Interviewer: The target is a CdiI immunity protein domain-containing protein, with this sequence: MMIDSDELTDVAKTLAWYKSNFFEGCEESFVADFMVFCWQAVDPGRVASLDLDDETVDACADMLSELKLFVDERCGEWGAPAFWRRYIDWADYAADFPLDECKLFMRETVGYLEPSFFVFTTTGGTEMRSEAMTIFAEYSQSRKARAAYVRSVIESRLTTDSFYQRSR

The starting design is a 63-residue minibinder: MSVVEERLERRLEVFNELVKVLKEYFEDEEIFEEVHDYFSSLLFSDYGFVAMRSMKEELEEKR

Here is the predicted structure of the unmutated complex.
């Protein structure tokens, strides 16, 4: 039985499900979903709004660290786990993630358009809008933390653009 | 300090810096208040830090 949603409303149960289905041969999409779930579960806003206990937060933080090592050692160079590994460091620690390198994920992995949300939003909405809108539409039905995060970042860009238009 | 506390501190620092740049760019008081309220609402969201940092950097480039 695959999980249809990893919304952060029952983090301990969702973490247990991911752990019970995780193995070294997992599809890369599953690894990316798992890593982003753990990353979002330790977000300060999520911890506060869901009233997560310390044990659950610590478990997600520990699992995130393990997944980062797993991605570094076991996953392909240009797949979704590798992209999210770089993105998380950029998002949390402002580690360098040049747009040219981000675009290589899409060039090296056929059909992988997800990184367009990063290009679109960090170029002030000037690049890869069409691709980002395609991803937004594809993710509209998904309840996974990864999809929800991508949609939210794209929506934030669009909201910001509306402010510029109104201030003219 | 914990990872959660560290991330919250960074988020608050970025928000305070963003407000300064928002005031410089959005001269219309009504629009400024709306933009400020929007980013205030993101303080406890999962994408708020990225959104605030990106906005601050973008406006700093427009100076």
């Amino acid at each position: 039985m695959m999980i249809d949603s990893d919304e952060l409303t029952d983090v301990a149960k969702t973490l247990a499900w991911y752990k019970s289905n995780f193995f070294e041969g997992c599809e890369e999409s599953f690894v990316a979903d798992f890593m982003v779930f753990c990353w979002q579960a330790v977000d300060p806003g999520r911890v506060a709004s869901l009233d997560l206990d310390d044990e659950t937060v610590d478990a997600c933080a520990d699992m995130l660290s393990e997944l980062k090592l797993f991605v570094d050692e076991r996953c392909g160079e240009w797949g979704a786990p590798a992209f999210w590994r770089r993105y998380i460091d950029w998002a949390d620690y402002a580690a360098d993630f040049p747009l040219d390198e981000c675009k290589l994920f899409m060039r090296e992995t056929v059909g992988y358009l997800e990184p367009s949300f990063f290009v679109f939003t960090t170029t002030g909405g000037t690049e890869m809008r069409s691709e980002a809108m395609t991803i937004f539409a594809e993710y509209s039905q998904s309840r996974k933390a990864r999809a929800a995060y991508v949609r939210s970042v794209i929506e934030s860009r669009l909201t910001t653009d509306s402010f510029y238009q109104r201030s003219r | 300090m914990s990872v959660v506390e560290e991330r919250l501190e960074r988020r608050l620092e970025v928000f305070n810096e963003l407000v300064k740049v928002l005031k410089e760019y959005f001269e219309d008081e009504e629009i400024f208040e709306e933009v400020h309220d929007y980013f205030s609402s993101l303080l406890f969201s999962d994408y708020g830090f990225v959104a605030m940092r990106s906005m601050k950097e973008e406006l700093e480039e427009k100076r």

Designer: Every structure and binding outcome here is a computer prediction, not a measurement.

Interviewer: The first mutant is L8K. Binder Leu8, in helix 1, rests against target Pro44. Is the effect on affinity positive, negative or null?

Designer: Negative, in the prediction, so leucine stays. Lysine still touches target Pro44, but a charged side chain probably suits that nonpolar ring less well.

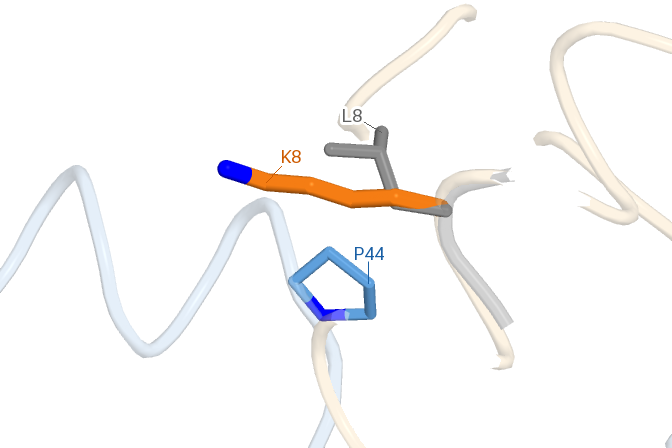
L8K beside target Pro44, with the old side chain gray, the new one orange and the target blue. The close-ups each come from a single predicted structure, whose polar contacts are dashed; the description keeps to bonds found in a majority of the models.

Interviewer: Imagine R11Y/R53G. Binder Arg11 forms a salt bridge with target Asp43. Binder Arg53, in helix 3, touches target Trp90 and Ala94 and hydrogen-bonds to the tryptophan's backbone. How would affinity compare?

Designer: It is predicted to be far lower. Tyrosine trades the salt bridge for a hydrogen bond and touches target Pro44, while glycine loses the arginine's contacts and may loosen its helix. Either substitution could contribute.

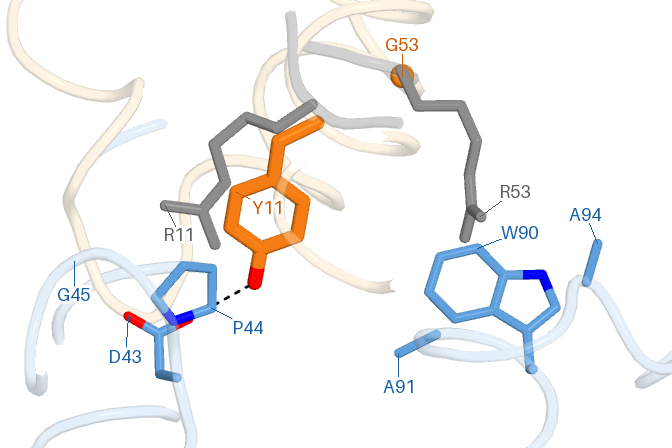
R11Y/R53G near target Asp43, Pro44, Trp90 and Ala94.

Interviewer: Binder Arg7 touches target Pro44, pairs with Asp92 and hydrogen-bonds to the Val42 backbone. Binder Tyr38, in helix 2, meets target Thr159 and Phe163 and hydrogen-bonds to Ser156. Would R7K/L8I/Y38Q hold more firmly?

Designer: No, the modelled hold is weaker. Both hydrogen bonds disappear, though the salt bridge survives and isoleucine keeps leucine's contact. Losing an aromatic ring against target Phe163 may matter, but that change isn't isolated.

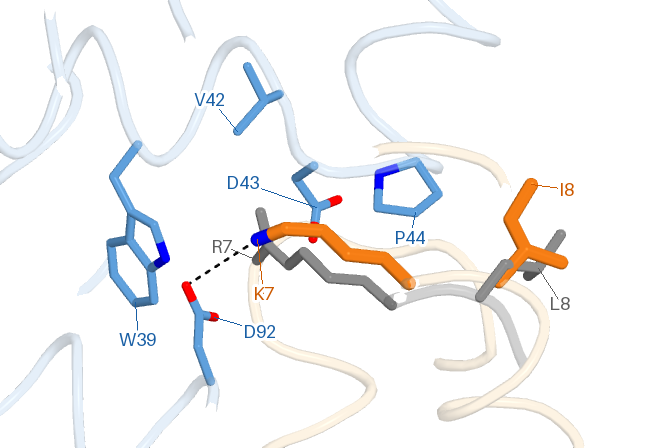
R7K/L8I near target Val42, Pro44 and Asp92.

Interviewer: What is the effect of R7K/V35I/S40A? In binder helix 2, Val35 touches target Phe163, while binder Ser40 has no lasting contact.

Designer: Null, as computed, so the starting design stands. Lysine again keeps the salt bridge without the backbone hydrogen bond, isoleucine still meets target Phe163, and alanine adds no contact. These conservative changes seem tolerated together.

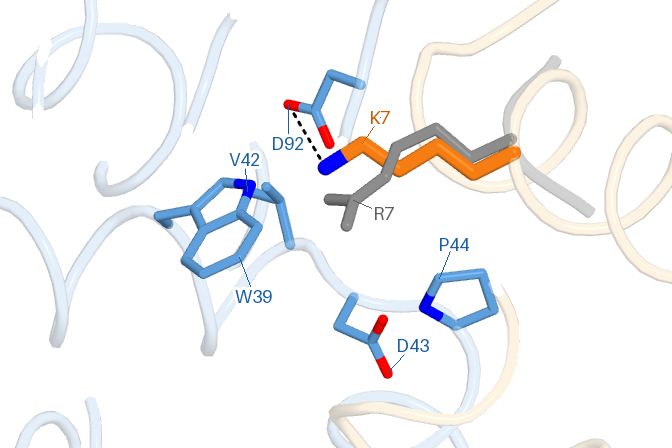
R7K near target Val42, Pro44 and Asp92.

Interviewer: Suppose R7Y/Y38T replaces the binder's partners for target Asp92 and Ser156. How does affinity compare?

Designer: Predicted affinity is far lower. The binder cannot be placed reliably, so there are no new contacts to explain the result.

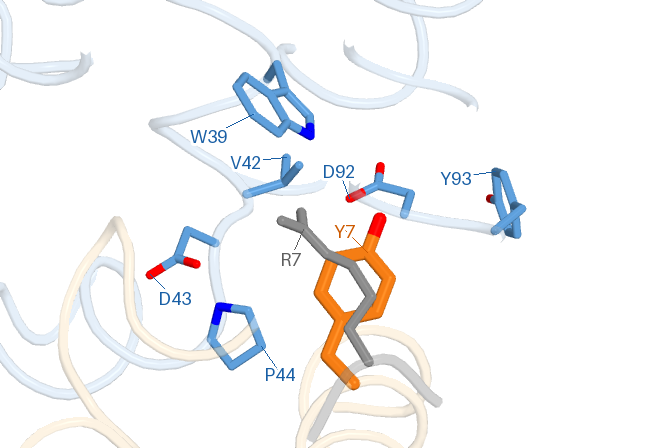
R7Y with target Val42, Pro44 and Asp92.

Interviewer: Binder Tyr47, in helix 3, lies against target Tyr149, Ser152 and Ser156. Would Y47K tighten the hold?

Designer: No, the expected hold is about the same, and tyrosine stays. Lysine lies along target Ser152, Val153 and Ser156, suggesting that this patch doesn't require a ring.

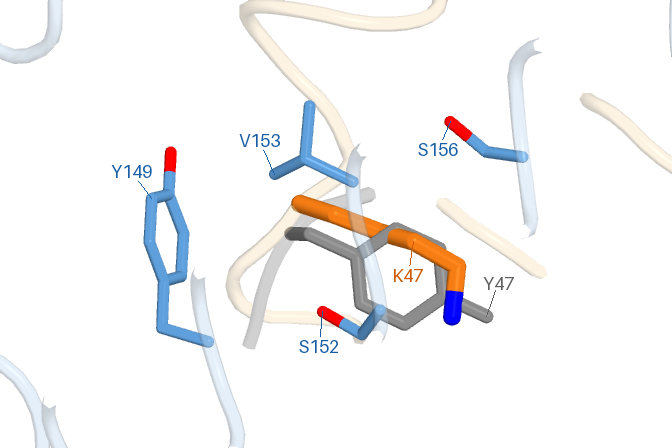
Y47K beside target Tyr149, Ser152, Val153 and Ser156.

Interviewer: Binder Leu43, in helix 2, has no persistent contact with the target. Is L43I positive, negative or null?

Designer: Positive, by prediction, making this the best design so far. Isoleucine has no persistent contact either, but binder Val3, Arg7 and Arg10 gain contacts with target Val42, Asp43 and Asp92, respectively. Different branching may adjust the binder's internal packing and reseat helix 1.

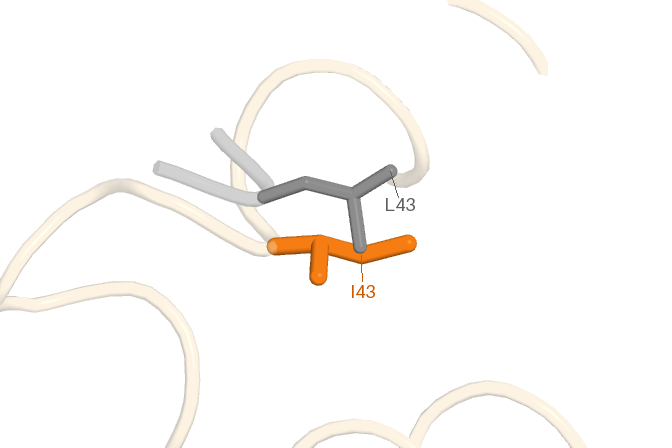
L43I, with no target residue close enough to be drawn.

Interviewer: Picture that design with F44Y/S54L. Binder Phe44, in a loop, sits against target Gly45, and binder Ser54, in helix 3, grazes target Thr121 and Thr122. How does it compare?

Designer: Computed affinity is comparable, so neither is kept. Leucine settles against target Trp90 and Thr122, while tyrosine only brushes target Asp43 and Gly45. Gains and losses may cancel.

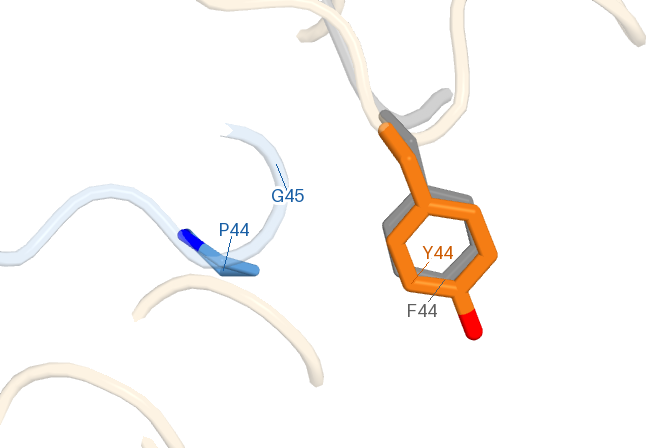
F44Y beside target Pro44 and Gly45.

Interviewer: Binder Val3 touches target Val42. Would V3Y give a firmer grip?

Designer: No, the predicted grip is much as before, and valine stays. Tyrosine also reaches target Leu64 and hydrogen-bonds to target Asp92. Why those additions bring no benefit is unclear.

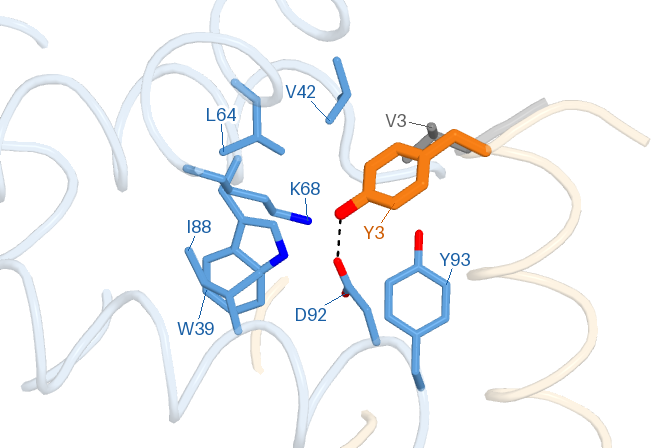
V3Y near target Val42, Leu64 and Asp92.

Interviewer: Binder Val50, in helix 3, nestles against target Trp90 and Val153. What effect does V50Y have?

Designer: A strongly negative one on modelled affinity. Tyrosine keeps those neighbours, reaches target Phe118 and hydrogen-bonds to target Thr121, so the contacts alone don't explain it. The ring may be too bulky for a space that suits valine.

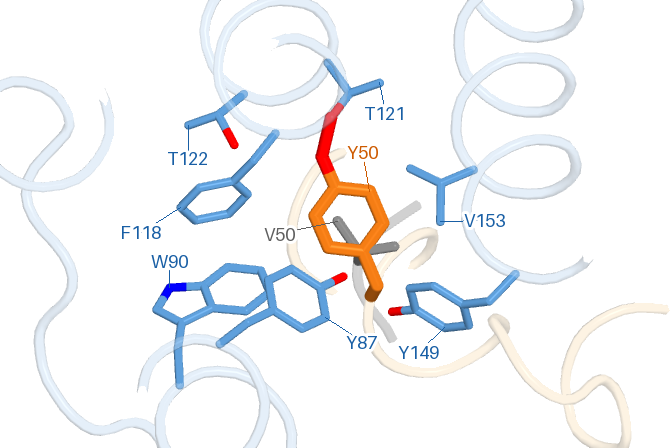
V50Y among target Trp90, Phe118, Thr121 and Val153.

Interviewer: Consider D46N/S54N. Binder Asp46, in helix 3, touches target Gln40 and Asp43 and forms a salt bridge with target Arg46. Binder Ser54 only skims the surface. Where does affinity land?

Designer: Higher, in the prediction, and both substitutions carry forward. Binder Asn46 gives up the salt bridge but hydrogen-bonds to target Gln40, while binder Asn54 remains peripheral. Removing a negative charge beside target Asp43 may help, though the credit belongs to the pair.

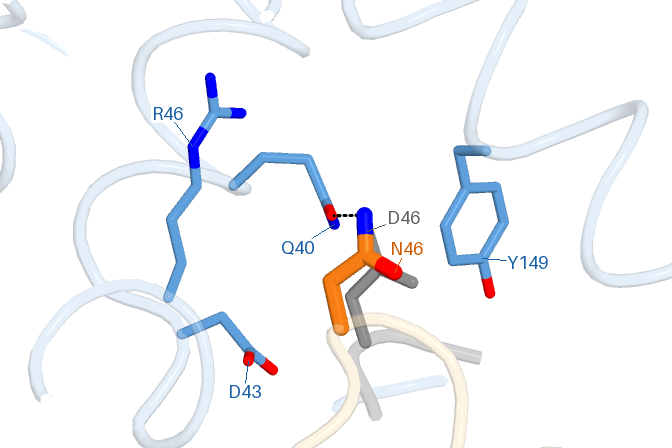
D46N near target Gln40, Asp43 and Arg46.

Interviewer: In helix 1, binder Arg10 now lacks a stable partner, and binder Tyr25 leans on target Tyr164. Would R10H/Y25V bind more firmly?

Designer: No, less firmly, as modelled. Neither new side chain keeps hold of the target. Lost aromatic packing on target Tyr164 is a plausible cause, though the histidine could contribute.

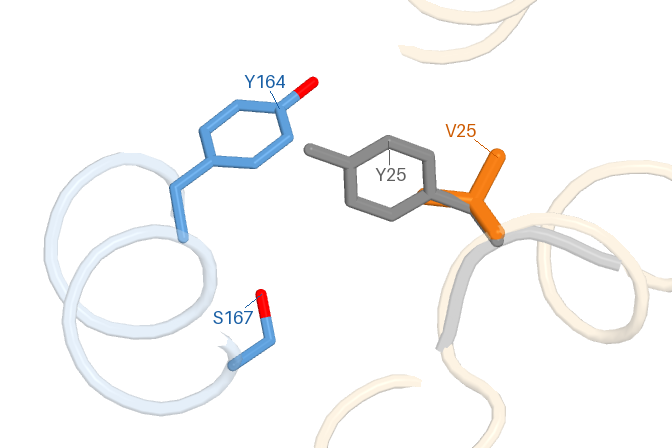
Y25V near target Tyr164 and Ser167.

Interviewer: Take R7K/Y47A/F49H. Binder Arg7 engages target Val42, Pro44 and Asp92; binder Tyr47 covers target Tyr149, Ser152 and Ser156; binder Phe49 grazes target Ala91. Positive, negative or null?

Designer: The predicted effect is positive, and this becomes the best design so far. Lysine keeps the salt bridge, alanine touches target Tyr149 and Ser152, and histidine stays marginal. Binder Phe44 and Asn46 gain hydrogen bonds to the backbones of target Gly45 and Trp39, respectively. Less bulk may let this region settle closer, but no single substitution can be credited.

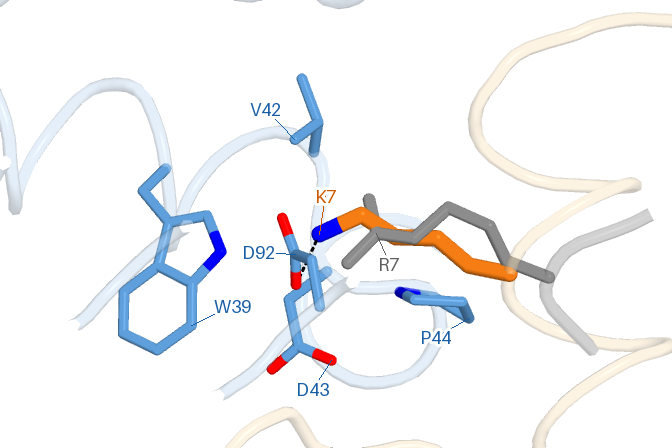
R7K with target Trp39, Val42, Pro44 and Asp92.

Interviewer: Imagine adding V35R/A47Y/N54E. The old residues respectively touch target Phe163, meet target Tyr149 and Ser152, and skim target Trp90, Thr121 and Thr122. How would affinity compare?

Designer: It is computed to be far lower, although glutamate pairs with target Arg157 and tyrosine reaches target Ser156. Arginine still touches target Phe163, but binder Tyr25 and Phe26 lose contacts along that target helix. A long, charged side chain at position 35 may disrupt the aromatic cluster, though the other changes could share the blame.

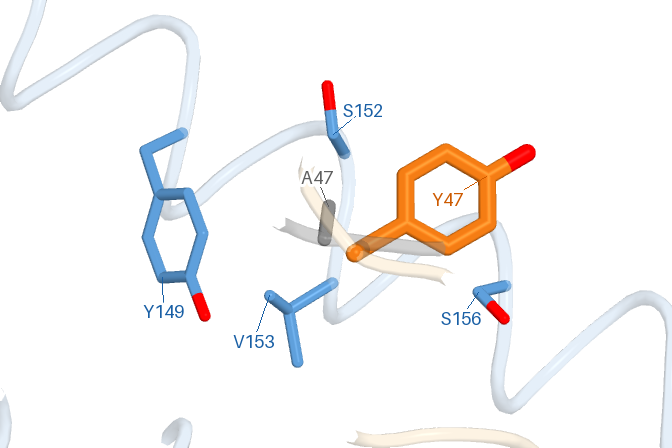
A47Y beside target Tyr149, Ser152 and Ser156.

Interviewer: Binder Phe44 now touches target Pro44 and shares a backbone hydrogen bond with target Gly45. Would F44Y alone strengthen the hold?

Designer: No, the expected hold is roughly unchanged, so phenylalanine stays. The proline contact goes, but the hydrogen bond persists, presumably because either ring allows the same backbone position.

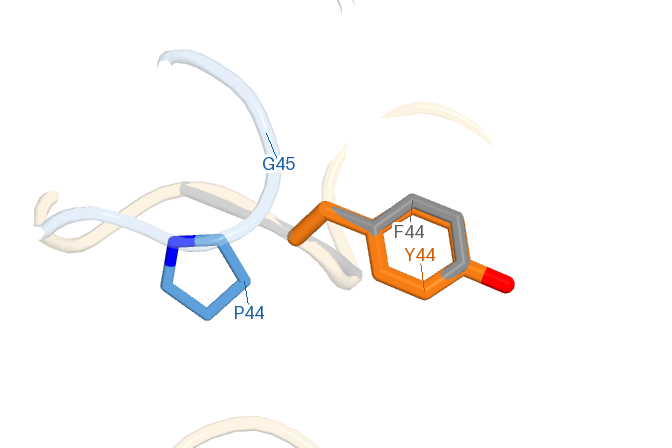
F44Y with target Pro44 and Gly45.

Interviewer: Binder Asn46 hydrogen-bonds with target Trp39, Gln40 and Asp43, and binder Leu59, in helix 3, rests on target Tyr164. What is the effect of N46D/L59F?

Designer: Strongly negative, by prediction. Aspartate loses the bond to the target's Trp39 backbone and puts negative charge near its Asp43 and Asp92. Repulsion would fit the earlier gain with D46N/S54N, though the bulkier phenylalanine, still on target Tyr164, may also cost something.

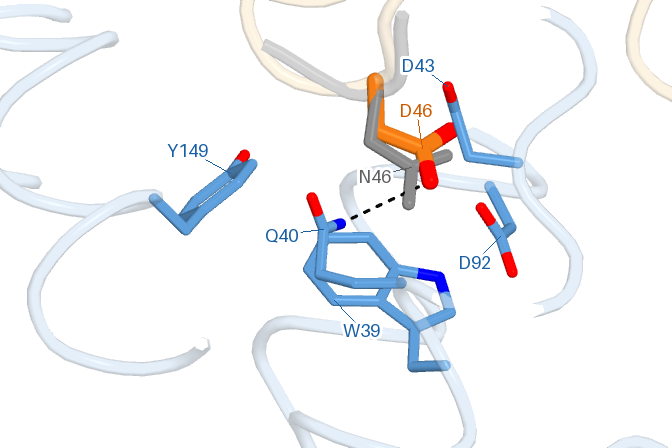
N46D among target Trp39, Gln40, Asp43 and Asp92.

Interviewer: Suppose the mutant is R11N/I31L. Binder Arg11 pairs with target Asp43 and touches Pro44, while binder Ile31, in helix 2, just reaches target Arg166 and Ser167. How does affinity compare?

Designer: Predicted affinity is higher, and both are kept. Asparagine lets go of the target, but leucine sits against target Arg166 and Ser167, and binder Arg10 gains a salt bridge with target Asp92. Together these may outweigh the lost pairing.

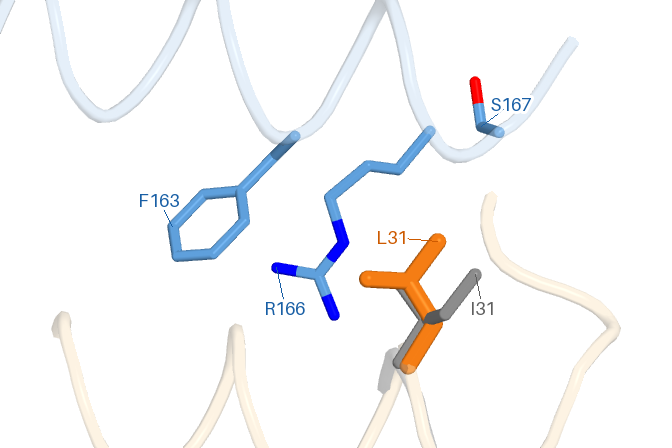
I31L near target Phe163, Arg166 and Ser167.

Interviewer: Which design is best overall?

Designer: The one carrying R7K/R11N/I31L/L43I/D46N/Y47A/F49H/S54N. It is predicted to bind far better than the start, with a confidently modelled interface: MSVVEEKLERNLEVFNELVKVLKEYFEDEELFEEVHDYFSSLIFSNAGHVAMRNMKEELEEKR

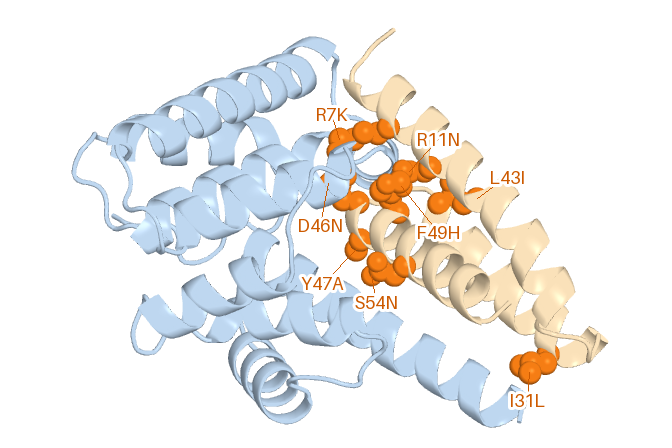
The whole final complex, with the target pale blue, the binder pale orange and side chains that differ from the start as orange spheres.

Interviewer: What does this target want from a binder?

Designer: Around target Val42 and Pro44, the predictions favor nonpolar side chains such as binder Val3, Val4 and Leu8, with positive ones at binder positions 7 and 10 facing target Asp92. Nearby, they favor neutral asparagine at binder position 46, hydrogen-bonding to target Trp39 and Gln40, and isoleucine at 43, which seems to act indirectly.

At target Trp90 and Ala91, the favored design has compact Val50 for packing and Arg53 for backbone hydrogen bonds. Along the target helix bearing Phe163 and Tyr164, it offers aromatic Tyr25, Phe26 and Tyr38 and nonpolar Leu31, Val35, Met55 and Leu59. Its Glu34 and Glu58 pair with target Arg166 and Arg157.

The predictions disfavor lysine at binder position 8 and tyrosine at 50. Less certainly, since these came with other substitutions, they disfavor aspartate at 46, arginine at 35, glycine at 53 and losing the rings at 25 or 38. They favor side chains that match the local space and charge over those that simply touch more of the target.